Student: The target is the bacterial tRNA (N6-threonylcarbamoyladenosine(37)-N6)-methyltransferase TrmO.

Target sequence: MIKFSEIGKAMTEFESVDGVPLQGYGISDSRGTIVLFDDYAEGLQDIEGFSHLYLLFHLHRSNNHSLKVKPFLDTQERGVFATRSPRRPNPLGLTIVQLERREGNVLHVRGLDLLNGTPIIDIKPYIQAFDNVQGTRDGWYLQGMNPHQTLSDERFK

Starting nanobody, numbered sequentially along the chain: EVQLVESGGGLVQPGRSLTLSCAASGFTISSYNVGWYRQAPGKQRELVAAIVGGGTRYADSVKGRFTISRDNAKNSIYLQMNSLRPEDTALYYCAIAPIRRSYTPSEGDLVYWGQGTQVTVSS

Structure prediction before any mutation:
């Protein structure tokens, strides 16, 4: 058995009522905070030197899983590991946010599209020298794209 | 409040065309992935067409005959249905989902469905 401790929570305007989000937001401009519990706050020393952070979080609303899933607005089943579906064996998520400022145990971030109260398990800096992978393929995710249009994540521009 | 209203359905002969419209109010569709689903009697709701991340997706059964589009200025989503067949008979729903990078959307992330518009294709 592998166990992790929650170190804090994501605080956003995204609420859920019986599994239905109350609002939708744009991808790259949603703001929120990551509030660390006091026991972990000194781990934020030097965090302000990084503009972008990985968040490892718990998809705490998931109570089932499957090795194959059909994403919403998709025509095909996909292997769960080729998706970001919460219906996975370990309901963990990974995302990148932009750090705007720190106030004590609170990180003010952009690009945070998690449900309010999402448990945060870990934080790591994004390091461009190691992490910036070029020339990638997006598999089924961008299938059907017009070759003159490209979806991009504005957090990396 | 937030509404999606489908229109444009009706009774048509095989081989004819229809254009379905979905007017959104109370929010801006440009912040959402959008799609059309259909449900024939006794069947599960199935995706017909979607616009996701600037790309389009189509069910194999409608590919080449149906075209999804959106007009952000009119806050509307369209489905052009050409060469209609009896098996296209169904209640057609527009649907929207929030754009999320942190996870793949699921049914729990569906914010809004319309009430549906009936399309009946018969001779």

Every structure and binding outcome here is a computed prediction, not a measurement.

The binder's T104, in CDR3, rests against target P71 and R84 and hydrogen-bonds to the R84 backbone. Is binding diminished in the T104A variant?

Tutor: No, it is predicted to be undiminished. Alanine loses P71 and the side-chain hydrogen bond but keeps the packing and backbone pairing with R84, so the threonine hydroxyl seems dispensable. The starting design remains the parent, which changes only when a variant improves on it.

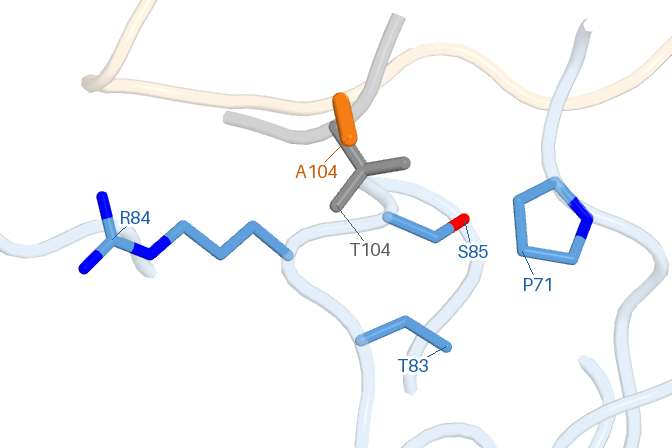
T104A, with the old side chain gray, the new one orange, and target P71, T83, R84 and S85 blue. Each close-up shows one of several predicted models, with close polar atoms joined by dashes; only those that persist from model to model count as bonds in the text.

Student: Y103 in CDR3 grazes target L59, R84 and D113. Is the Y103E variant worse at binding than the parent?

Tutor: No, it is modelled as equivalent. Glutamate settles against target L59, and the loosely engaged ring probably has little to lose.

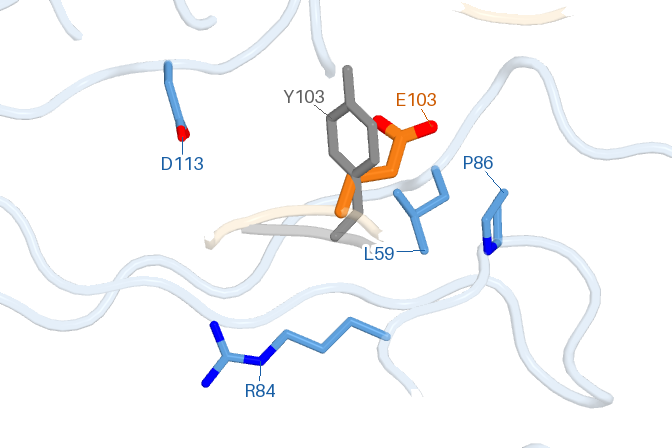
Y103E beside target L59, R84, P86 and D113.

Student: S31 in CDR1 lightly contacts target Y25 and G26. How would you characterise the outcome of S31V?

Tutor: Predicted binding is unchanged. Valine meets target G24, and binder Y103 now leans on target L59, but these additions appear too small to matter.

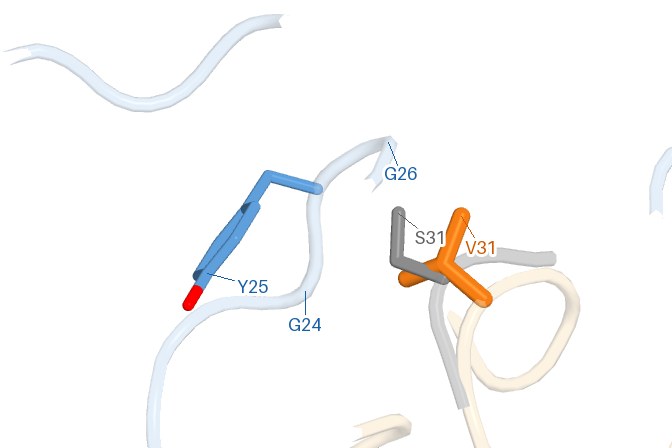
S31V near target G24, Y25 and G26.

Student: A59 in CDR2 just reaches target T75. Could A59Y give a tighter hold?

Tutor: No, the expected hold stays similar. Tyrosine also only skims T75, so its extra bulk finds no new partner.

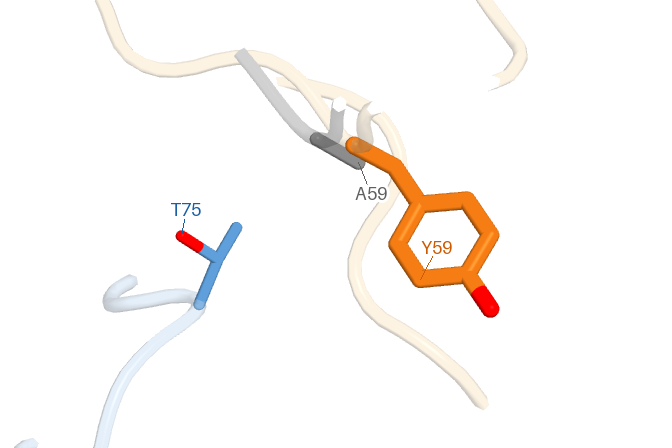
A59Y near target T75.

Student: R101 in CDR3 lies against target I27 and hydrogen-bonds to its backbone, while its own backbone bonds to target R84 and D113. Could you help me understand how R101Q affects recognition?

Tutor: Predicted recognition looks essentially the same. Glutamine trades I27 for hydrogen bonds to target T95 and the backbones of I96 and G111. The bonds to R84 and D113 survive, which may explain the tolerance.

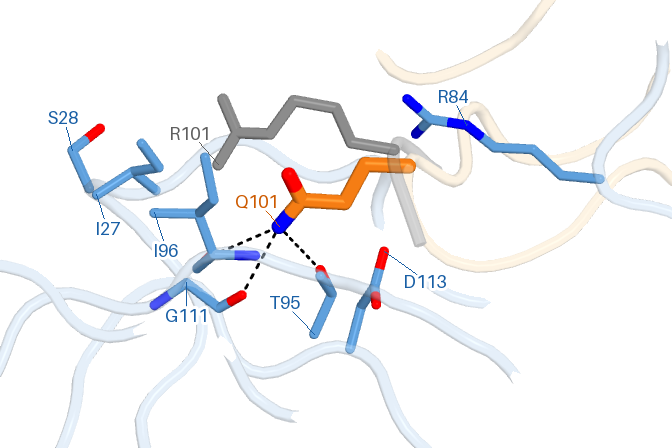
R101Q among target I27, R84, T95, I96, G111 and D113.

Student: In CDR3, I96 brushes target F72, while S102 sits against target F57 and hydrogen-bonds to T95 and D113. Is binding diminished with I96L and S102H together?

Tutor: No, computed binding holds steady. Leucine remains marginal at F72. Histidine contacts target F57, D113 and L114, keeping a hydrogen bond to D113 but none to T95. Binder V52, Y103 and T104 also pick up target Y141, P86 and T83, respectively. Added packing may offset lost hydrogen bonding, though the mutations cannot be judged separately.

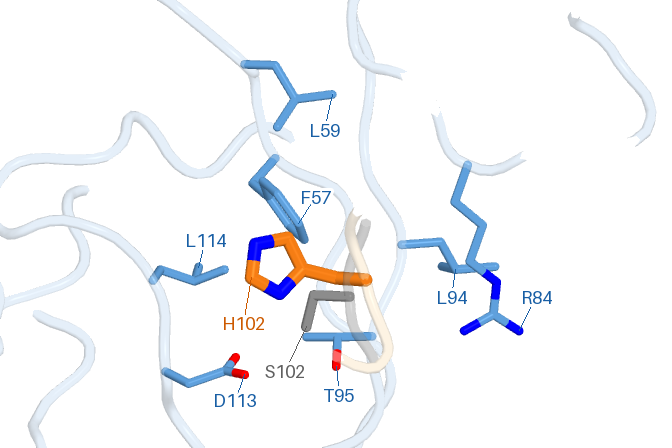
S102H among target F57, T95, D113 and L114.

Student: Y58 in CDR2 has only a glancing contact with target T75. Is Y58A worse than the parent?

Tutor: No, it is predicted to be equivalent. Alanine is similarly peripheral, suggesting that the ring contributes little to binding. Binder Y103 gains contact with target P86, without evident benefit.

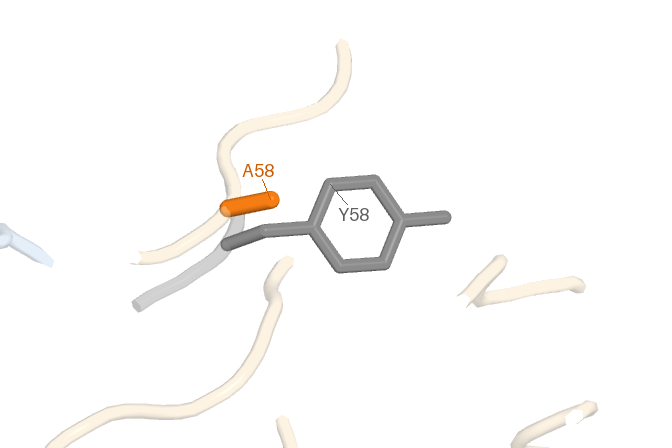
Y58A, with no target residue close enough to be drawn.

Student: A97 in CDR3 sits against target F72. Characterise the outcome of A97V.

Tutor: Modelled binding is unchanged. Valine keeps the F72 contact, and binder L110 reaches target V17 and D18. There seems to be room for a slightly larger nonpolar group, but no reward.

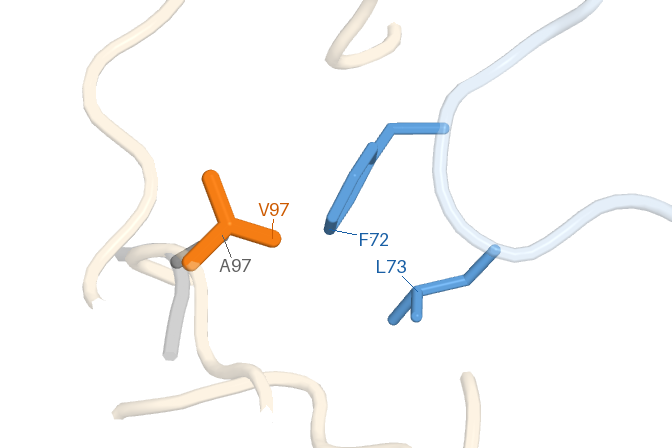
A97V beside target F72 and L73.

Student: R100 in CDR3 lies against target F14 and D113 and hydrogen-bonds to the D113 backbone. Could R100G tighten the hold?

Tutor: No, the predicted hold stays similar. Glycine retains only a faint contact with D113, and the contacts do not explain why losing so much costs so little.

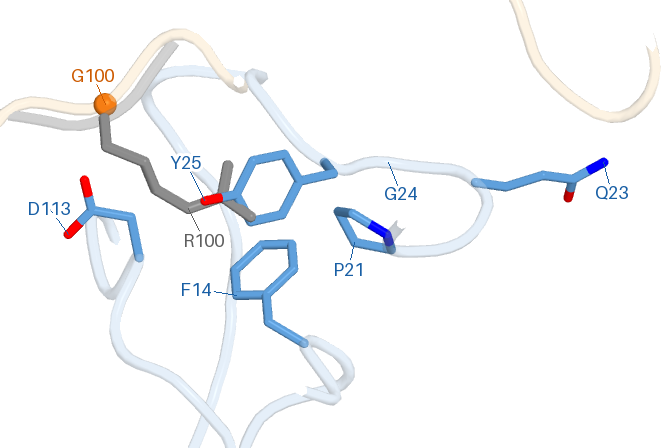
R100G near target F14, Q23 and D113.

Student: What does S102K do to recognition? It replaces the CDR3 serine that touches target F57 and bonds to T95 and D113.

Tutor: Recognition is predicted to suffer, so the parent stays. This variant cannot be placed reliably on the target, leaving its contacts unknown. Since histidine is tolerated there alongside I96L, lysine's charge or long reach is a likelier cause than bulk alone.

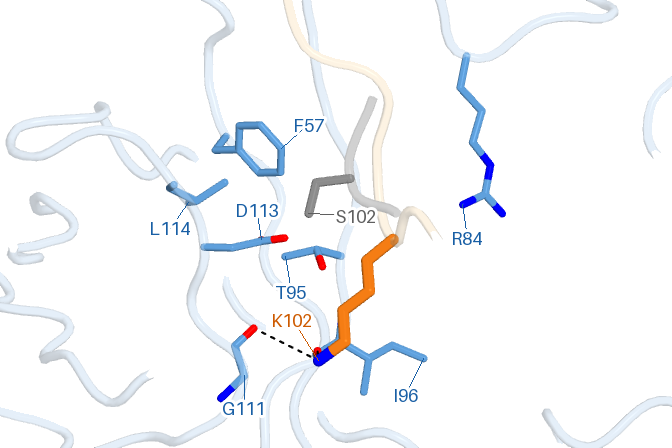
S102K with target F57, R84, T95 and D113.

Student: Y32 in CDR1 rests on target G24. Is binding diminished in the Y32W variant?

Tutor: No, it is expected to be undiminished. Tryptophan only skirts target L22 and G24, so close packing here seems unnecessary in this parent.

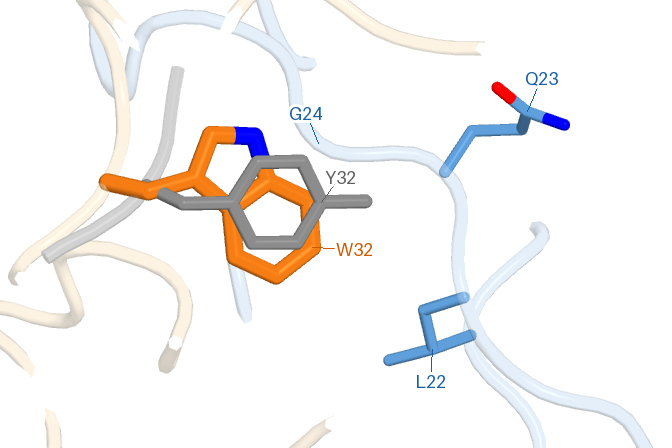
Y32W near target L22, Q23 and G24.

Student: S106 in CDR3 makes slight contact with target F72 and R87. Is S106E worse at binding than the parent?

Tutor: No, it is predicted to be better, and becomes the new parent. Glutamate forms a salt bridge with target R87, hydrogen-bonds to S85 and lies against V69 and R87. Its length and negative charge probably let it engage an arginine that serine scarcely reaches. Binder T104 and P105 also gain packing against target T83 and F72, respectively.

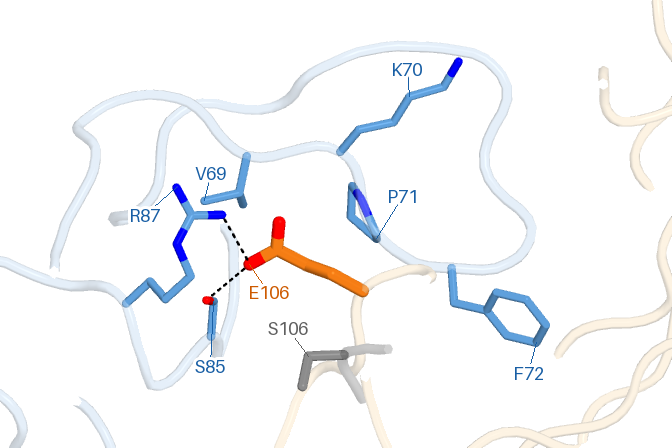
S106E among target V69, F72, S85 and R87.

Student: In this parent, binder T104 touches target P71, T83 and R84 and bonds to the R84 backbone. How would you characterise T104D?

Tutor: Predicted binding improves, and the mutation is carried forward. Aspartate keeps the R84 bonds and adds hydrogen bonds to target Y141 and the S85 backbone, packing against those residues too. Since alanine makes no difference in the earlier parent, the gain plausibly comes from the carboxylate accepting hydrogen bonds, rather than from removing threonine.

The binder also shifts. Its I99 pairs backbones with target G26, while its R57 loses contact with target W140 and Y141, so the effect may not be purely local.

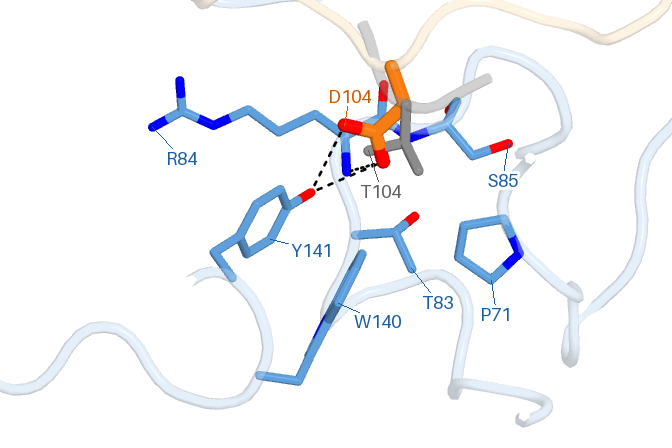
T104D among target T83, R84, S85 and Y141.

Student: Binder R100 still contacts target F14 and D113, bonding to the latter's backbone. Could R100Y give a tighter hold?

Tutor: No, the modelled hold is looser, so arginine stays. Tyrosine lies against target I27 and D113 without that hydrogen bond. Binder I99 loses its bond to target G26, and binder D104 loses target S85, despite new contacts elsewhere with target W140 and L22. Glycine is tolerated here in the starting design, so the ring may be disturbing the loop, more than the arginine being missed.

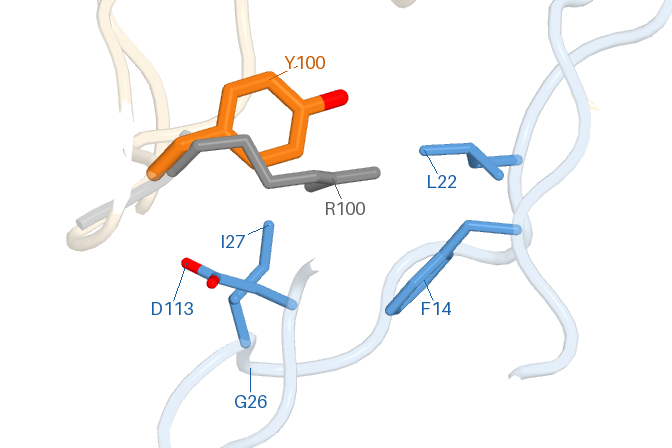
R100Y near target F14, G26, I27 and D113.

Student: In CDR2, G53 grazes target M145, and T56 has no lasting target contact. I wonder how G53L and T56D together affect recognition.

Tutor: Predicted recognition improves, and both mutations join the parent. Leucine nestles against target T150 and F156, and aspartate forms a salt bridge with target R155. Binder I51 also reaches F156, while framework R70 contacts R155 and bonds to its backbone. Nonpolar packing and charge pairing seem to recruit the target's C-terminal stretch, though neither mutation can take sole credit.

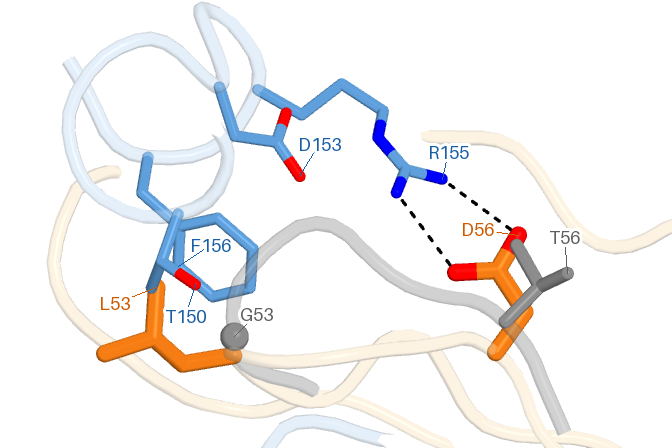
G53L and T56D near target T150, D153, R155 and F156.

Student: A50 in CDR2 sits against target L73. Is binding diminished in the A50D variant?

Tutor: Yes, predicted binding is greatly diminished, and alanine stays. Aspartate still lies against L73, probably burying a charge beside a leucine that cannot compensate for the lost water. Farther away, binder Y32 loses its packing with target G24 and binder R100 its bond to target Q23. New contacts from binder Y112 to target V17 and P21 do not rescue it.

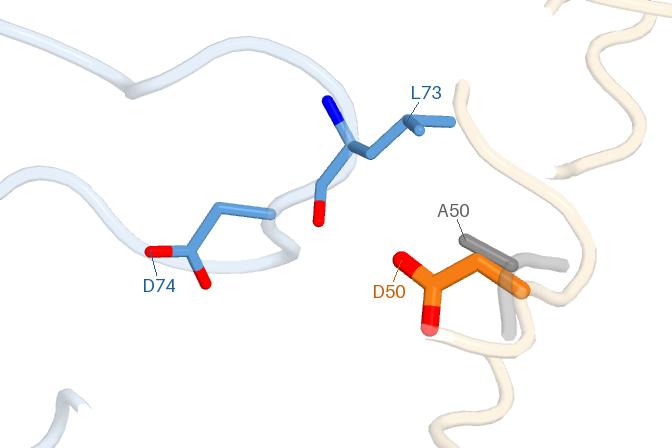
A50D beside target L73 and D74.

Student: Binder L53 contacts target T150 and F156, while binder E106 bonds to target S85, touches P86 and pairs with R87. Is the variant with L53G and E106D worse than the parent?

Tutor: Yes, it is predicted to bind worse, and neither mutation is kept. Glycine merely brushes target M145. Binder I51 loses target F156, and binder D56 and R70 lose their bonds to target R155. The shorter aspartate at 106 keeps only P86, suggesting that charge needs sufficient reach. Both sites lose contacts, so the blame cannot be divided.

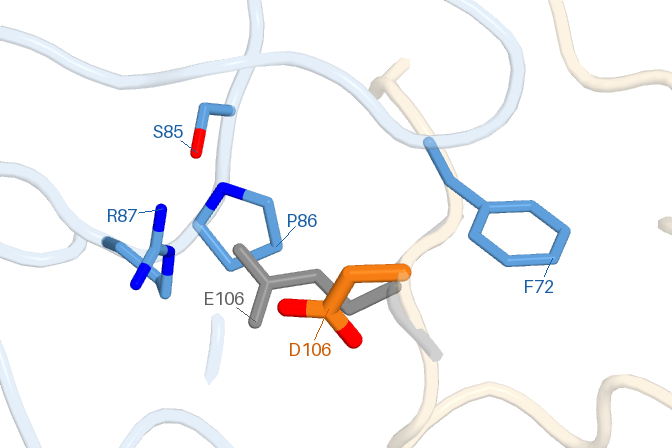
E106D near target F72, S85, P86 and R87.

Student: Which design is best overall?

Tutor: The one carrying G53L, T56D, T104D and S106E. It is predicted to bind far better than the start, with a confidently modelled interface.

Final sequence: EVQLVESGGGLVQPGRSLTLSCAASGFTISSYNVGWYRQAPGKQRELVAAIVLGGDRYADSVKGRFTISRDNAKNSIYLQMNSLRPEDTALYYCAIAPIRRSYDPEEGDLVYWGQGTQVTVSS

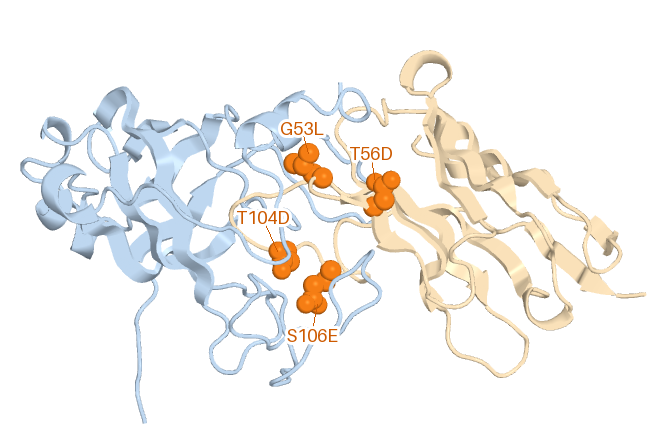
The final complex, with the target pale blue, the binder pale orange and the side chains that differ from the start as orange spheres.

Student: What does this target want from a binder?

Tutor: The predictions favor acidic CDR3 residues with specific partners: aspartate at 104 for target Y141 and the R84 and S85 backbones, and glutamate at 106, long enough to reach target R87. In CDR2, they favor leucine at 53 together with aspartate at 56, facing target F156 and R155.

These build on contacts present from the start. Binder Y37, L47, A50, V52, A95, A97 and W113 form a largely nonpolar surface around target F72 and L73. Binder residues 100 to 102 hydrogen-bond to target D113, partly through their backbone, with a small polar serine fitting at 102.

Above all, the predictions argue for keeping 50 small and nonpolar and avoiding an acid there. They also disfavor lysine at 102, tyrosine at 100, and removing the leucine at 53 while shortening the acid at 106. Simply enlarging the residues at 31, 32 or 59 brings no predicted gain.